Stepwise editing of an antibody Fv against a DNA polymerase III gamma subunit domain-containing protein

The target was a DNA polymerase III gamma subunit domain-containing protein, or possibly one domain of it, from Candidatus Nealsonbacteria bacterium CG23_combo_of_CG06-09_8_20_14_all_36_125.

Target sequence: MELVSKFCDFLCQKKASEAINFLNEITEKGSDLQEFAKILINYLRQALILRLSGLSAKEAENPLITGLTKEEFQKLEKQAFAFTEGELRNILNLFLEAENKMKYSPIPQLPLELAIIESCGIT

Starting Fv, numbered sequentially along each chain: VH: EVKLVESGGGLVKPGGSLKLSCAASGFTFSDSYMSWVRQSPEKRLEWVAEVEDDGSEKYYPDTVTGRFTISRDNAKNILYLEMSSLRSEDTAMYYCTREKNSSRRVVVFDYWGQGTLVTVSA VL: DILLTQSPASLSASVGETVTITCRASENISGFLAWYQQKQGKSPQLLVYNDYFLAEGVPSRFSGSGSDTQFSLKINTLQPEDFGTYYCQHSYNRPITFGGGTKLEIK

Predicted structure:
């Protein structure tokens, strides 16, 4: 959760180089990149759900967003509202495709790196 | 590049009316919420009108409600502010602004025009 | 209406110094504070949004922080182009309001 949240800060600010470096750092420290991608996708899904219901959404009132501390929810909310709904949908799709491609890639991190670059190029 | 150009400011007497225009380019105007923000001679900033991307919902502070009307022409990419019953305290530089997130919950003004000056004086 | 109180109202500093500007909300607004920079004779420009995200093209010497009622803008290693007026802004509810501004002048 903490790693994915930090990674999303780079996406929100369109800091592609920093996001790629962060990905390499967590890999060097032994993190499972496939698991990171799955957690990231769920995090982005929760952000999209929050973006869609943002005017009335509260953690207690939204059954699709669970298991977050108050501080984690507040950060997710700030990140969700750093994007338009359309941007967030497109970013989620990019990382879904990247996660699927990882098992076929000769360089396991490459699909995620390409998704980062495309996500940071969305305007 | 995003560009917002205001026009229509000028000198008007109290009780008068004025219509401001903002020509928008460099982005999909019809996807964005837009606002007017004014700056007084004392340099205080005040949000004075907001309209949603399709023009369906409009919002105003109490200071201008009933006197100001925001509108938009998405075919021409123009934002308007109609001002009536003008008072001396309405004297300000009026800025056209774009909202970054186009949401009711979070409003951030990511692009501002150069402004058009409105002076209300007897 | 939510009142945003900025401190200080004015500040003199030299190139190379680090300064901090604060914005206090009259109620708990949780977050989503924005900061704008206005240079003499120009329109305001977005600097920081959602408390701490830098707007596009804003150098990393700027940083925002805070939550609830107390927010700060920090400028490390002041540059000549950083002098001007800084405004905070909330959108927790309508009306959207701005702080009174902090004028940053060269010493």
């Amino acid at each position: 959760m903490e790693l994915v949240s930090k990674f999303c800060d780079f996406l929100c600010q369109k800091k592609a180089s920093e996001a790629i470096n962060f990905l390499n750092e967590i890999t060097e420290k032994g993190s499972d990149l496939q698991e990171f991608a799955k957690i990231l996708i769920n995090y982005l899904r929760q952000a999209l759900i929050l973006r869609l219901s943002g005017l009335s959404a509260k953690e207690a009132e939204n059954p699709l967003i669970t298991g977050l501390t108050k501080e984690e929810f507040q950060k997710l909310e700030k990140q969700a509202f750093a994007f338009t709904e359309g941007e967030l949908r497109n970013i989620l799709n990019l990382f879904l495709e990247a996660e699927n491609k990882m098992k076929y890639s000769p360089i396991p991190q490459l699909p995620l790196e390409l998704a980062i670059i495309e996500s940071c190029g969305i305007t | 590049e995003v560009k917002l150009v205001e026009s229509g400011g000028g000198l008007v007497k109290p009780g008068g009316s004025l219509k401001l225009s903002c020509a928008a380019s460099g982005f999909t105007f019809s996807d964005s919420y837009m606002s007017w923000v004014r700056q007084s001679p004392e340099k205080r900033l005040e949000w004075v009108a907001e309209v949603e991307d399709d023009g369906s919902e409009k919002y105003y502070p109490d200071t201008v409600t009933g006197r100001f009307t925001i509108s938009r022409d998405n075919a021409k990419n123009i934002l308007y502010l109609e001002m009536s019953s003008l008072r001396s305290e309405d004297t300000a530089m009026y800025y056209c602004t774009r909202e970054k997130n186009s949401s009711r919950r979070v409003v951030v003004f990511d692009y501002w025009g150069q402004g058009t000056l409105v002076t209300v004086s007897a | 209406d939510i009142l945003l109180t900025q401190s200080p109202a004015s500040l003199s500093a030299s190139v190379g110094e680090t300064v901090t500007i604060t914005c206090r909300a009259s109620e708990n607004i949780s977050g989503f504070l924005a900061w704008y920079q206005q240079k003499q004779g120009k329109s305001p420009q977005l600097l920081v949004y959602n408390d701490y995200f830098l707007a596009e093209g804003v150098p990393s010497r700027f940083s925002g922080s805070g939550s609830d009622t107390q927010f700060s803008l920090k400028i490390n290693t002041l540059q000549p182009e950083d002098f001007g007026t800084y405004y905070c802004q909330h959108s927790y509810n309508r009306p959207i309001t701005f702080g009174g501004g902090t004028k940053l002048e060269i010493k």

All structures and effects on binding described here were computed, and none was measured in a laboratory.

Step 1. Light-chain F32S replaced a CDR-L1 phenylalanine that lay against target Glu77 and Lys78. Against the target, the F32S variant was predicted to perform far worse than the running best, at this point the starting design. No reliable binding arrangement emerged. The ring had presumably covered the hydrocarbon portions of these two helix side chains, which serine is too small and polar to do. Phe32 was kept.

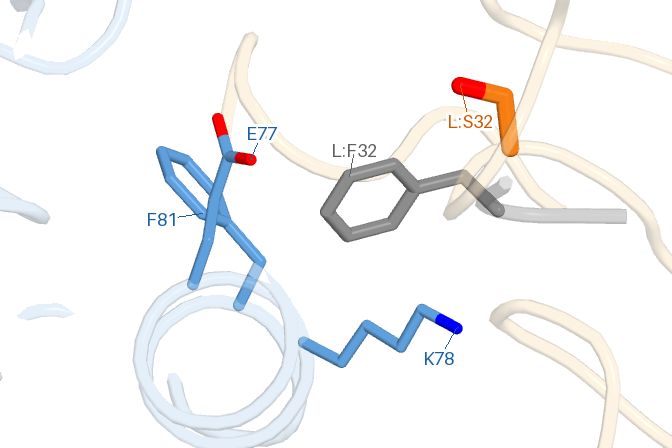
Light-chain F32S laid onto the earlier design's pose near target Glu77, Lys78 and Phe81, with the old side chain gray, the new one orange and target residues blue. Here and below, any dashes link polar atoms that lie close in one sampled model; the discussion ignores those that don't recur across predictions.

Step 2. Heavy-chain V106Y enlarged a CDR-H3 valine that rested on target Phe81. For this binder, V106Y was predicted to be roughly binding-neutral. The tyrosine still touched Phe81, and it also packed against and hydrogen-bonded to target Glu77. However, heavy-chain Arg105 lost its salt bridge to that glutamate, and light-chain Asn50 lost its hydrogen bond to the Phe81 backbone. Gains and losses appeared to cancel, and valine was retained.

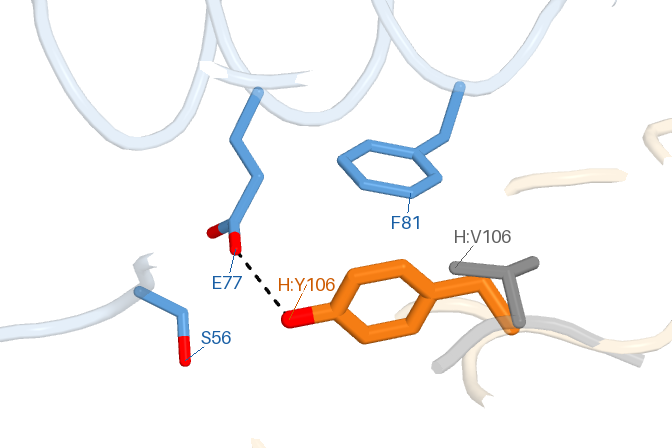
Heavy-chain V106Y with target Ser56, Glu77 and Phe81.

Step 3. Light-chain S30R/Y92F altered one residue in CDR-L1 and one in CDR-L3, neither of which had a stable contact with the target. The prediction flagged S30R/Y92F as a possible affinity gain. Arg30 formed a salt bridge with target Glu77, and Phe92 settled against target Ala57. Elsewhere, heavy-chain Asn101 gained a hydrogen bond to the target Ala82 backbone, and light-chain Tyr52 packed against target Asp9. Both the charge pairing and the nonpolar contact were plausible contributors, but their shares could not be separated. The pair was carried forward in a new running best.

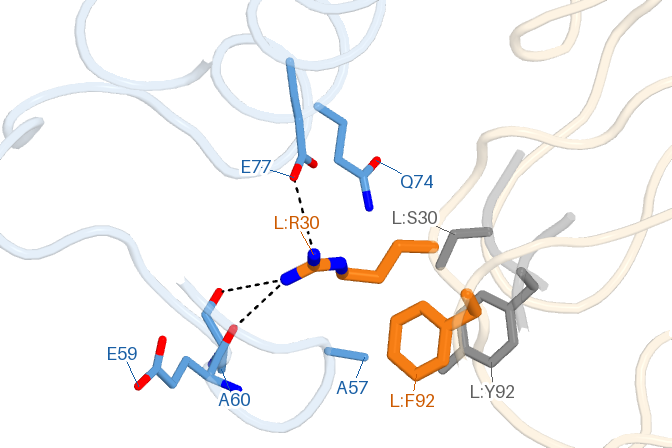
Light-chain S30R/Y92F with target Ala57, Glu59, Ala60, Gln74 and Glu77.

Step 4. Light-chain R30Y exchanged the arginine paired with target Glu77 for an aromatic residue. R30Y was predicted to weaken binding severely, and the model could not place the variant with confidence. Tyrosine cannot form the salt bridge, but neither could the original serine, so the rigid ring may also have fitted this site poorly. Arg30 stayed.

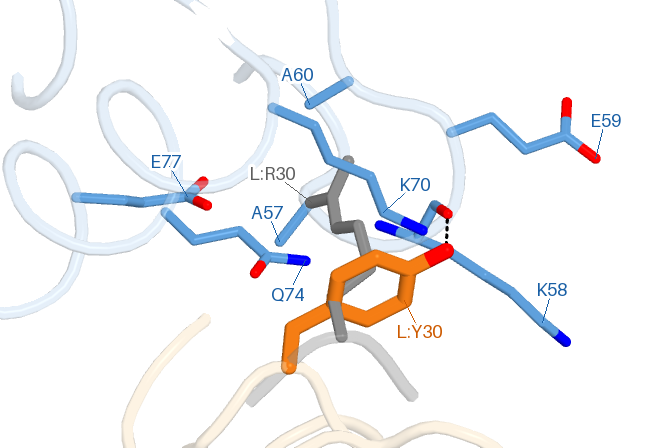
Light-chain R30Y with target residues including Ala57, Lys58, Glu59, Gln74 and Glu77.

Step 5. Heavy-chain S102G removed the side chain of a CDR-H3 serine that only grazed target Arg51. According to the model, S102G probably made no real difference to binding. Glycine had no lasting target contact, while heavy-chain Arg105 came to lie against target Gly54. The serine side chain seemed to contribute little, and the running best was unchanged.

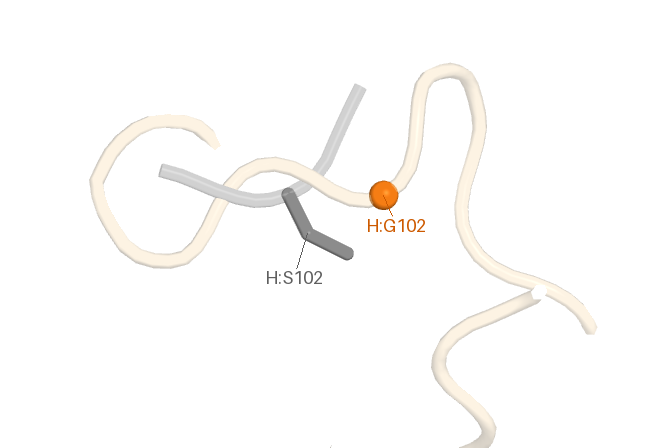
Heavy-chain S102G, with no target residue near enough to be drawn.

Step 6. Light-chain Y49D put an acidic residue in place of a framework tyrosine that packed against target Ala82. Regarding the target, the Y49D variant was predicted to be a worse binder than the running best. Aspartate made no persistent contact, and light-chain Phe32 lost its packing on target Lys78. A short, charged side chain was probably a poor partner for the alanine methyl group. Tyr49 was kept.

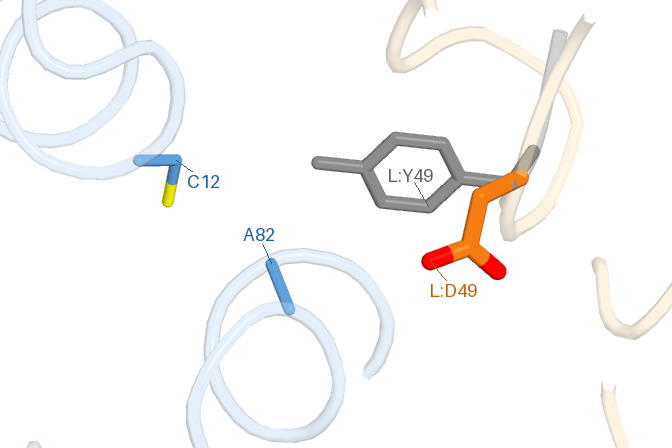
Light-chain Y49D with target Cys12 and Ala82.

Step 7. Light-chain Y52S shortened a CDR-L2 tyrosine that hydrogen-bonded to target Asp9 and lay against both Asp9 and Lys78. Against the target, the Y52S variant performed worse than the running best in the prediction. Serine merely brushed target Gln13 and Lys78. Although it retained a hydroxyl group, it apparently lacked both the reach to deliver that group to Asp9 and the surface for packing. The edit was dropped.

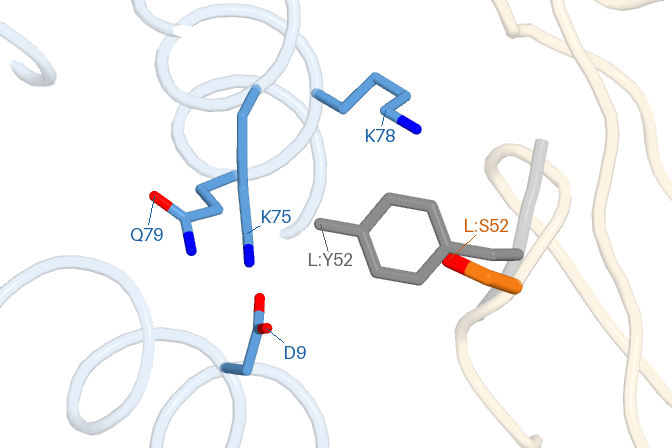
Light-chain Y52S with target Asp9, Lys75, Lys78 and Gln79.

Step 8. Heavy-chain N101Y replaced a CDR-H3 asparagine that hydrogen-bonded through its backbone to target Arg51, bonded to the target Ala82 backbone and touched target Phe83. For this binder, N101Y was computed to hinder binding. Tyrosine packed against target Phe81, Ala82 and Phe83 and bonded to the Phe81 backbone, and heavy-chain Arg105 met target Gly54. Yet the bonds to Arg51 and Ala82 disappeared, as did the packing of light-chain Tyr49 on Ala82. The ring's bulk may have displaced interactions worth more than those it added. The edit was not adopted.

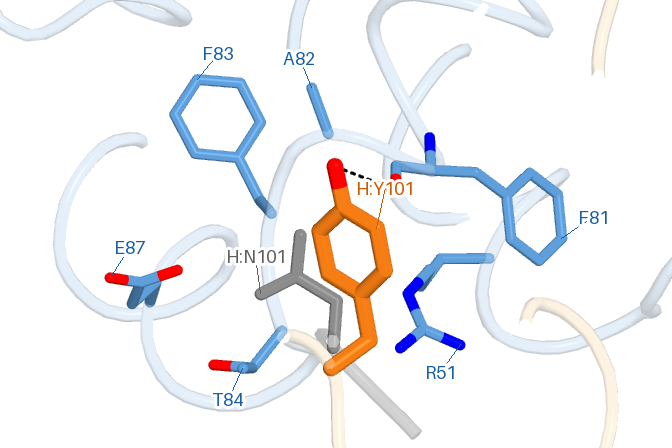
Heavy-chain N101Y with target Arg51, Phe81, Ala82, Phe83 and Thr84.

Step 9. Light-chain N93S changed a CDR-L3 asparagine that had no regular contact with the target. The model flagged N93S as likely to leave affinity about where it was. Serine did not engage the target either, so exchanging small polar residues here presumably mattered little. Asn93 remained.

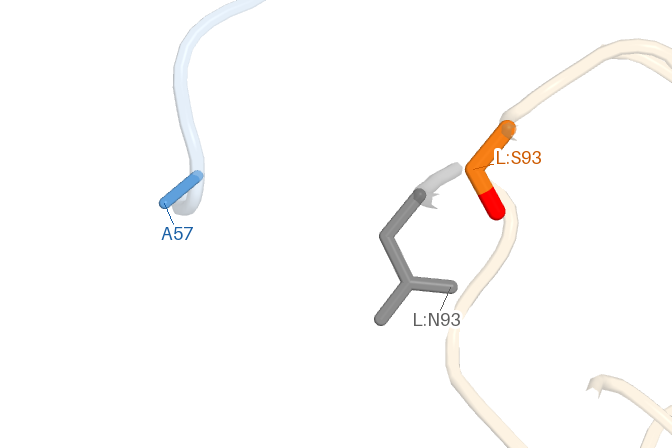
Light-chain N93S with target Ala57.

Step 10. Light-chain F32L/L54I combined edits in CDR-L1 and CDR-L2. Phe32 had packed against target Glu77, Lys78 and Phe81, whereas Leu54 had only skimmed target Gln13. F32L/L54I was predicted to weaken binding. Ile54 made a backbone hydrogen bond to Gln13, but Leu32 had no stable target contact, and heavy-chain Asn101 lost its bond to the target Ala82 backbone. Step 1 made loss of the ring the likelier cause, although neither edit was tested alone. Both were discarded.

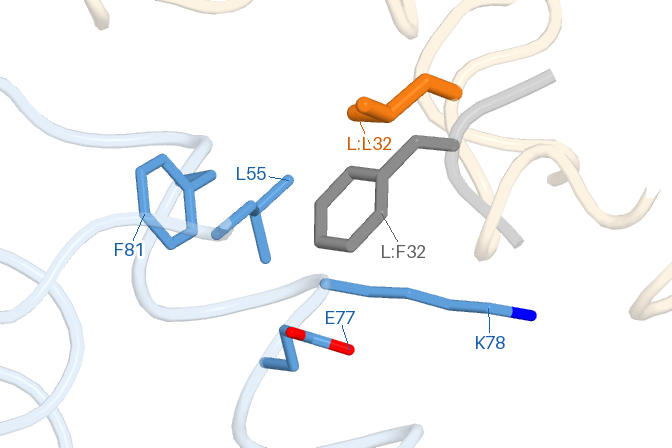
Light-chain F32L with target Leu55, Glu77, Lys78 and Phe81.

Step 11. Light-chain F53L reduced a CDR-L2 phenylalanine that touched target Asp9, Cys12, Gln13, Lys78, Gln79 and Ala82. In the model, F53L probably improved binding. Leucine kept only the contacts with Cys12 and Gln13, while neighbouring light-chain Tyr52 gained packing on target Lys75. The smaller footprint did not itself explain the result; one possibility was that the ring had been crowded between the target helices and leucine let the loop sit more comfortably. This variant became the running best.

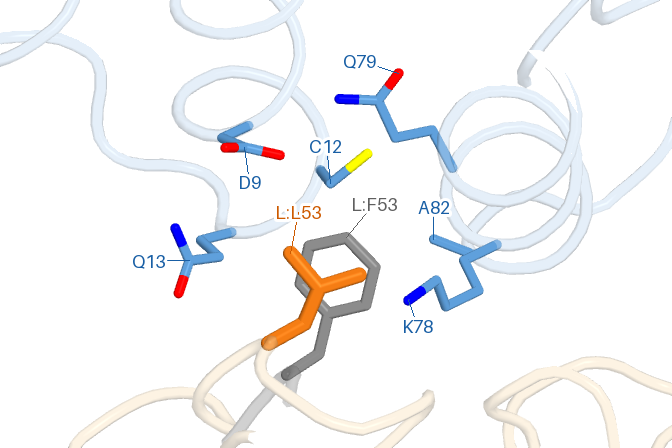
Light-chain F53L with target Asp9, Cys12, Gln13, Lys78, Gln79 and Ala82.

Step 12. Heavy-chain N101T substituted threonine for the CDR-H3 asparagine, which in the running best hydrogen-bonded to the backbone of target Phe81. Regarding the target, the N101T variant was expected to be a better binder than the running best. Thr101 bonded through its backbone to target Arg51 and packed against Phe81 and Ala82. Heavy-chain Ser103 also gained packing on Phe81, and light-chain Asn50 a bond to its backbone. Unlike the tyrosine of step 8, a compact, branched residue seemed able to add packing while leaving the backbone within reach of Arg51. The edit was carried forward.

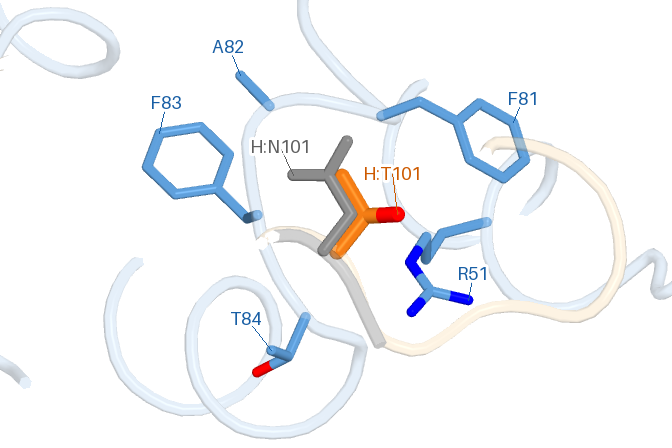
Heavy-chain N101T with target Arg51, Phe81, Ala82, Phe83 and Thr84.

Step 13. Light-chain F32H placed an imidazole where the CDR-L1 phenyl ring met target Glu77, Lys78 and Phe81. Against the target, the F32H variant was computed to perform far worse than the running best. The model found no dependable arrangement for the complex. Histidine is aromatic but smaller and more polar, which, together with the serine and leucine variants, suggested that this site favored a ring both broad and nonpolar. Phe32 was retained.

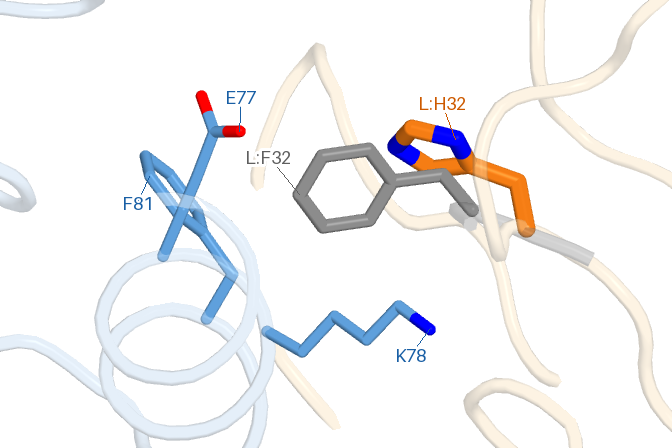
Light-chain F32H with target Glu77, Lys78 and Phe81.

Step 14. Light-chain G31D/Y52L changed a CDR-L1 glycine in marginal contact with target Lys78, along with the CDR-L2 tyrosine that bonded to target Asp9 and packed against Asp9, Lys75 and Lys78. For this binder, G31D/Y52L was predicted to hinder binding greatly. No trustworthy pose was obtained. Leucine could not supply the hydrogen bond, and aspartate may have crowded the glycine position or constrained its loop, but the blame could not be apportioned. Neither edit was kept.

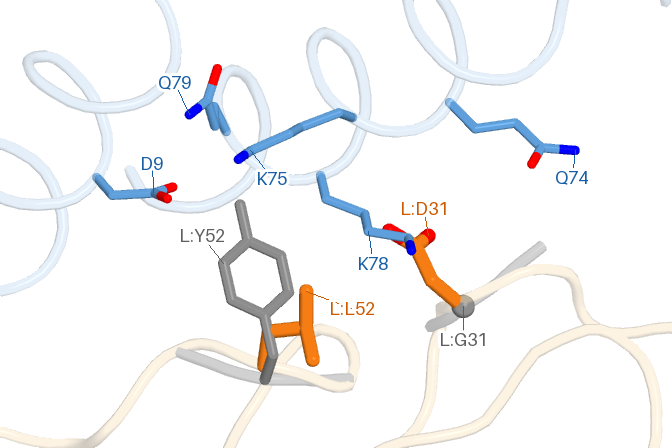
Light-chain G31D/Y52L laid onto the earlier design's pose, with target Asp9, Gln74, Lys75, Lys78 and Gln79.

Step 15. Light-chain R94Y replaced a CDR-L3 arginine that made no sustained contact with the target. The prediction flagged R94Y as a possible affinity gain. Tyr94 did not engage the target either, so any effect was presumably indirect. Light-chain Arg30 gained a hydrogen bond to the target Lys58 backbone, and light-chain Phe32 and Phe92 both packed against target Leu55. Meanwhile, heavy-chain Thr101 lost its packing on target Phe81, and heavy-chain Arg105 its salt bridge to target Glu77. The Fv may have settled more closely onto the loop bearing Leu55. The variant became the running best.

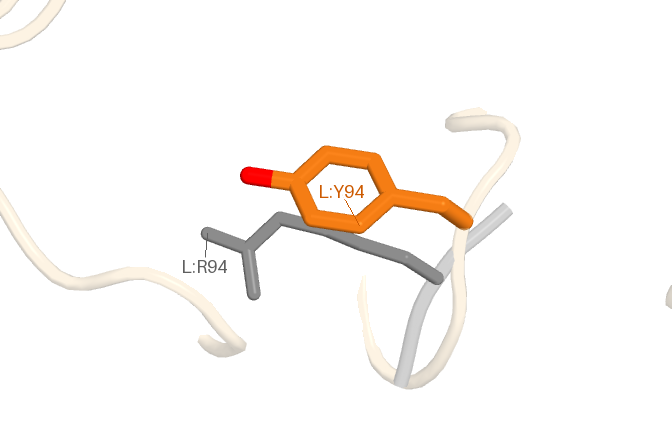
Light-chain R94Y, with no target residue close enough to be drawn.

Step 16. Light-chain L53F restored the original phenylalanine where leucine rested on target Cys12 and Gln13. L53F was predicted to weaken binding. The ring again spread onto target Asp9, Lys78, Gln79 and Ala82, and heavy-chain Val106 reached target Leu55. However, heavy-chain Arg105 lost its packing on Leu55, light-chain Arg30 its bond to the target Lys58 backbone, and light-chain Asp51 its packing on Lys78. As in step 11, the larger residue seemed to gain its contacts at a cost to the overall fit. Leu53 stayed.

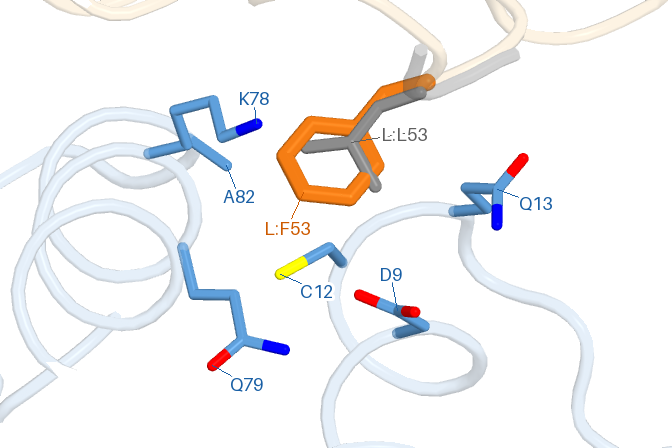
Light-chain L53F with target Asp9, Cys12, Gln13, Lys78, Gln79 and Ala82.

Step 17. Light-chain Y52P introduced proline for the CDR-L2 tyrosine that hydrogen-bonded to target Asp9 and lay across Asp9, Lys75 and Lys78. By prediction, Y52P probably impaired binding. Proline made only glancing contact with target Gln13 and Lys78. Light-chain Asp51 traded its salt bridge and packing with Lys78 for a backbone hydrogen bond, light-chain Phe92 left target Ala57, and heavy-chain Val106 gained contact with target Leu55. Like serine, proline lacked the ring's reach, and it may also have reshaped the loop. Tyr52 was kept.

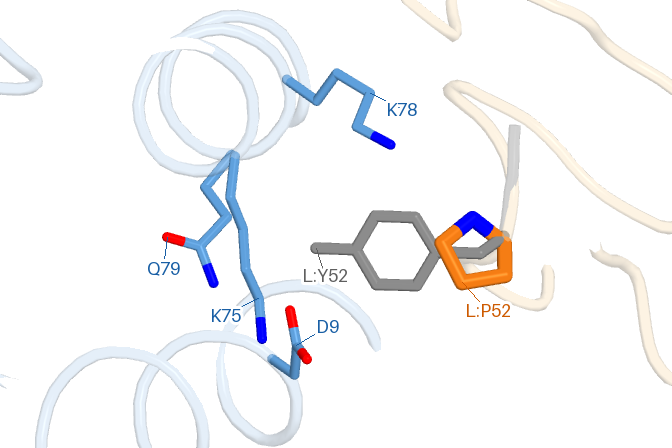
Light-chain Y52P with target Asp9, Lys75, Lys78 and Gln79.

The best design overall was that of step 15, carrying heavy-chain N101T and light-chain S30R/F53L/Y92F/R94Y. It was predicted to bind far better than the starting design, and its interface was modelled with confidence.

Final Fv: VH: EVKLVESGGGLVKPGGSLKLSCAASGFTFSDSYMSWVRQSPEKRLEWVAEVEDDGSEKYYPDTVTGRFTISRDNAKNILYLEMSSLRSEDTAMYYCTREKTSSRRVVVFDYWGQGTLVTVSA VL: DILLTQSPASLSASVGETVTITCRASENIRGFLAWYQQKQGKSPQLLVYNDYLLAEGVPSRFSGSGSDTQFSLKINTLQPEDFGTYYCQHSFNYPITFGGGTKLEIK

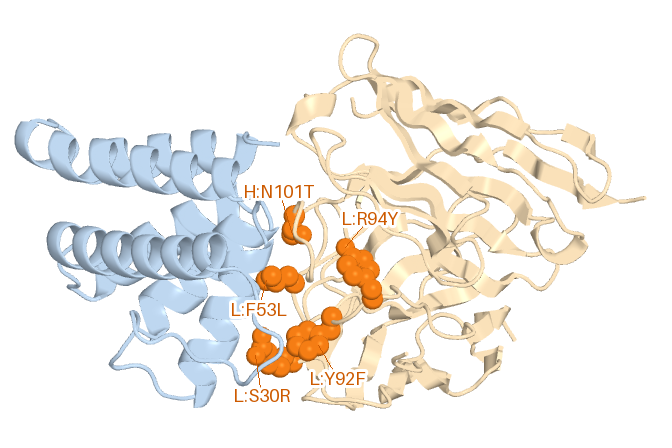
The whole final complex, with the target pale blue, the binder pale orange and the side chains that differ from the start as orange spheres.

Taken together, the predictions favored a binder anchored on the target helix carrying Glu77, Lys78, Phe81 and Ala82. On the light chain, they favored phenylalanine at position 32 to cover Glu77 and Lys78, framework tyrosine at 49 against Ala82, and tyrosine at 52 to lie along target Lys75 and Lys78 while bonding to target Asp9. At light-chain position 53, leucine against target Cys12 and Gln13 was preferred to phenylalanine. Light-chain Arg30 and Asp51 supplied complementary charges for Glu77 and Lys78, and light-chain Asn50 bonded to the helix backbone, although positions 50 and 51 were never varied. Light-chain Phe92, introduced only together with Arg30, offered a nonpolar face to target Leu55 and Ala57, while tyrosine at 94 appeared to help indirectly. On the heavy chain, the predictions favored a compact threonine at 101, packed against Ala82 with its backbone bonded to target Arg51. The edits tried at heavy-chain positions 102 and 106 and light-chain position 93 mattered little.

The changes to avoid, according to the predictions, were smaller or more polar replacements for the light-chain rings at 32, 49 and 52, and bulky aromatic residues at light-chain positions 30 and 53 or heavy-chain position 101. At those last two sites, touching more of the target did not make for better predicted binding.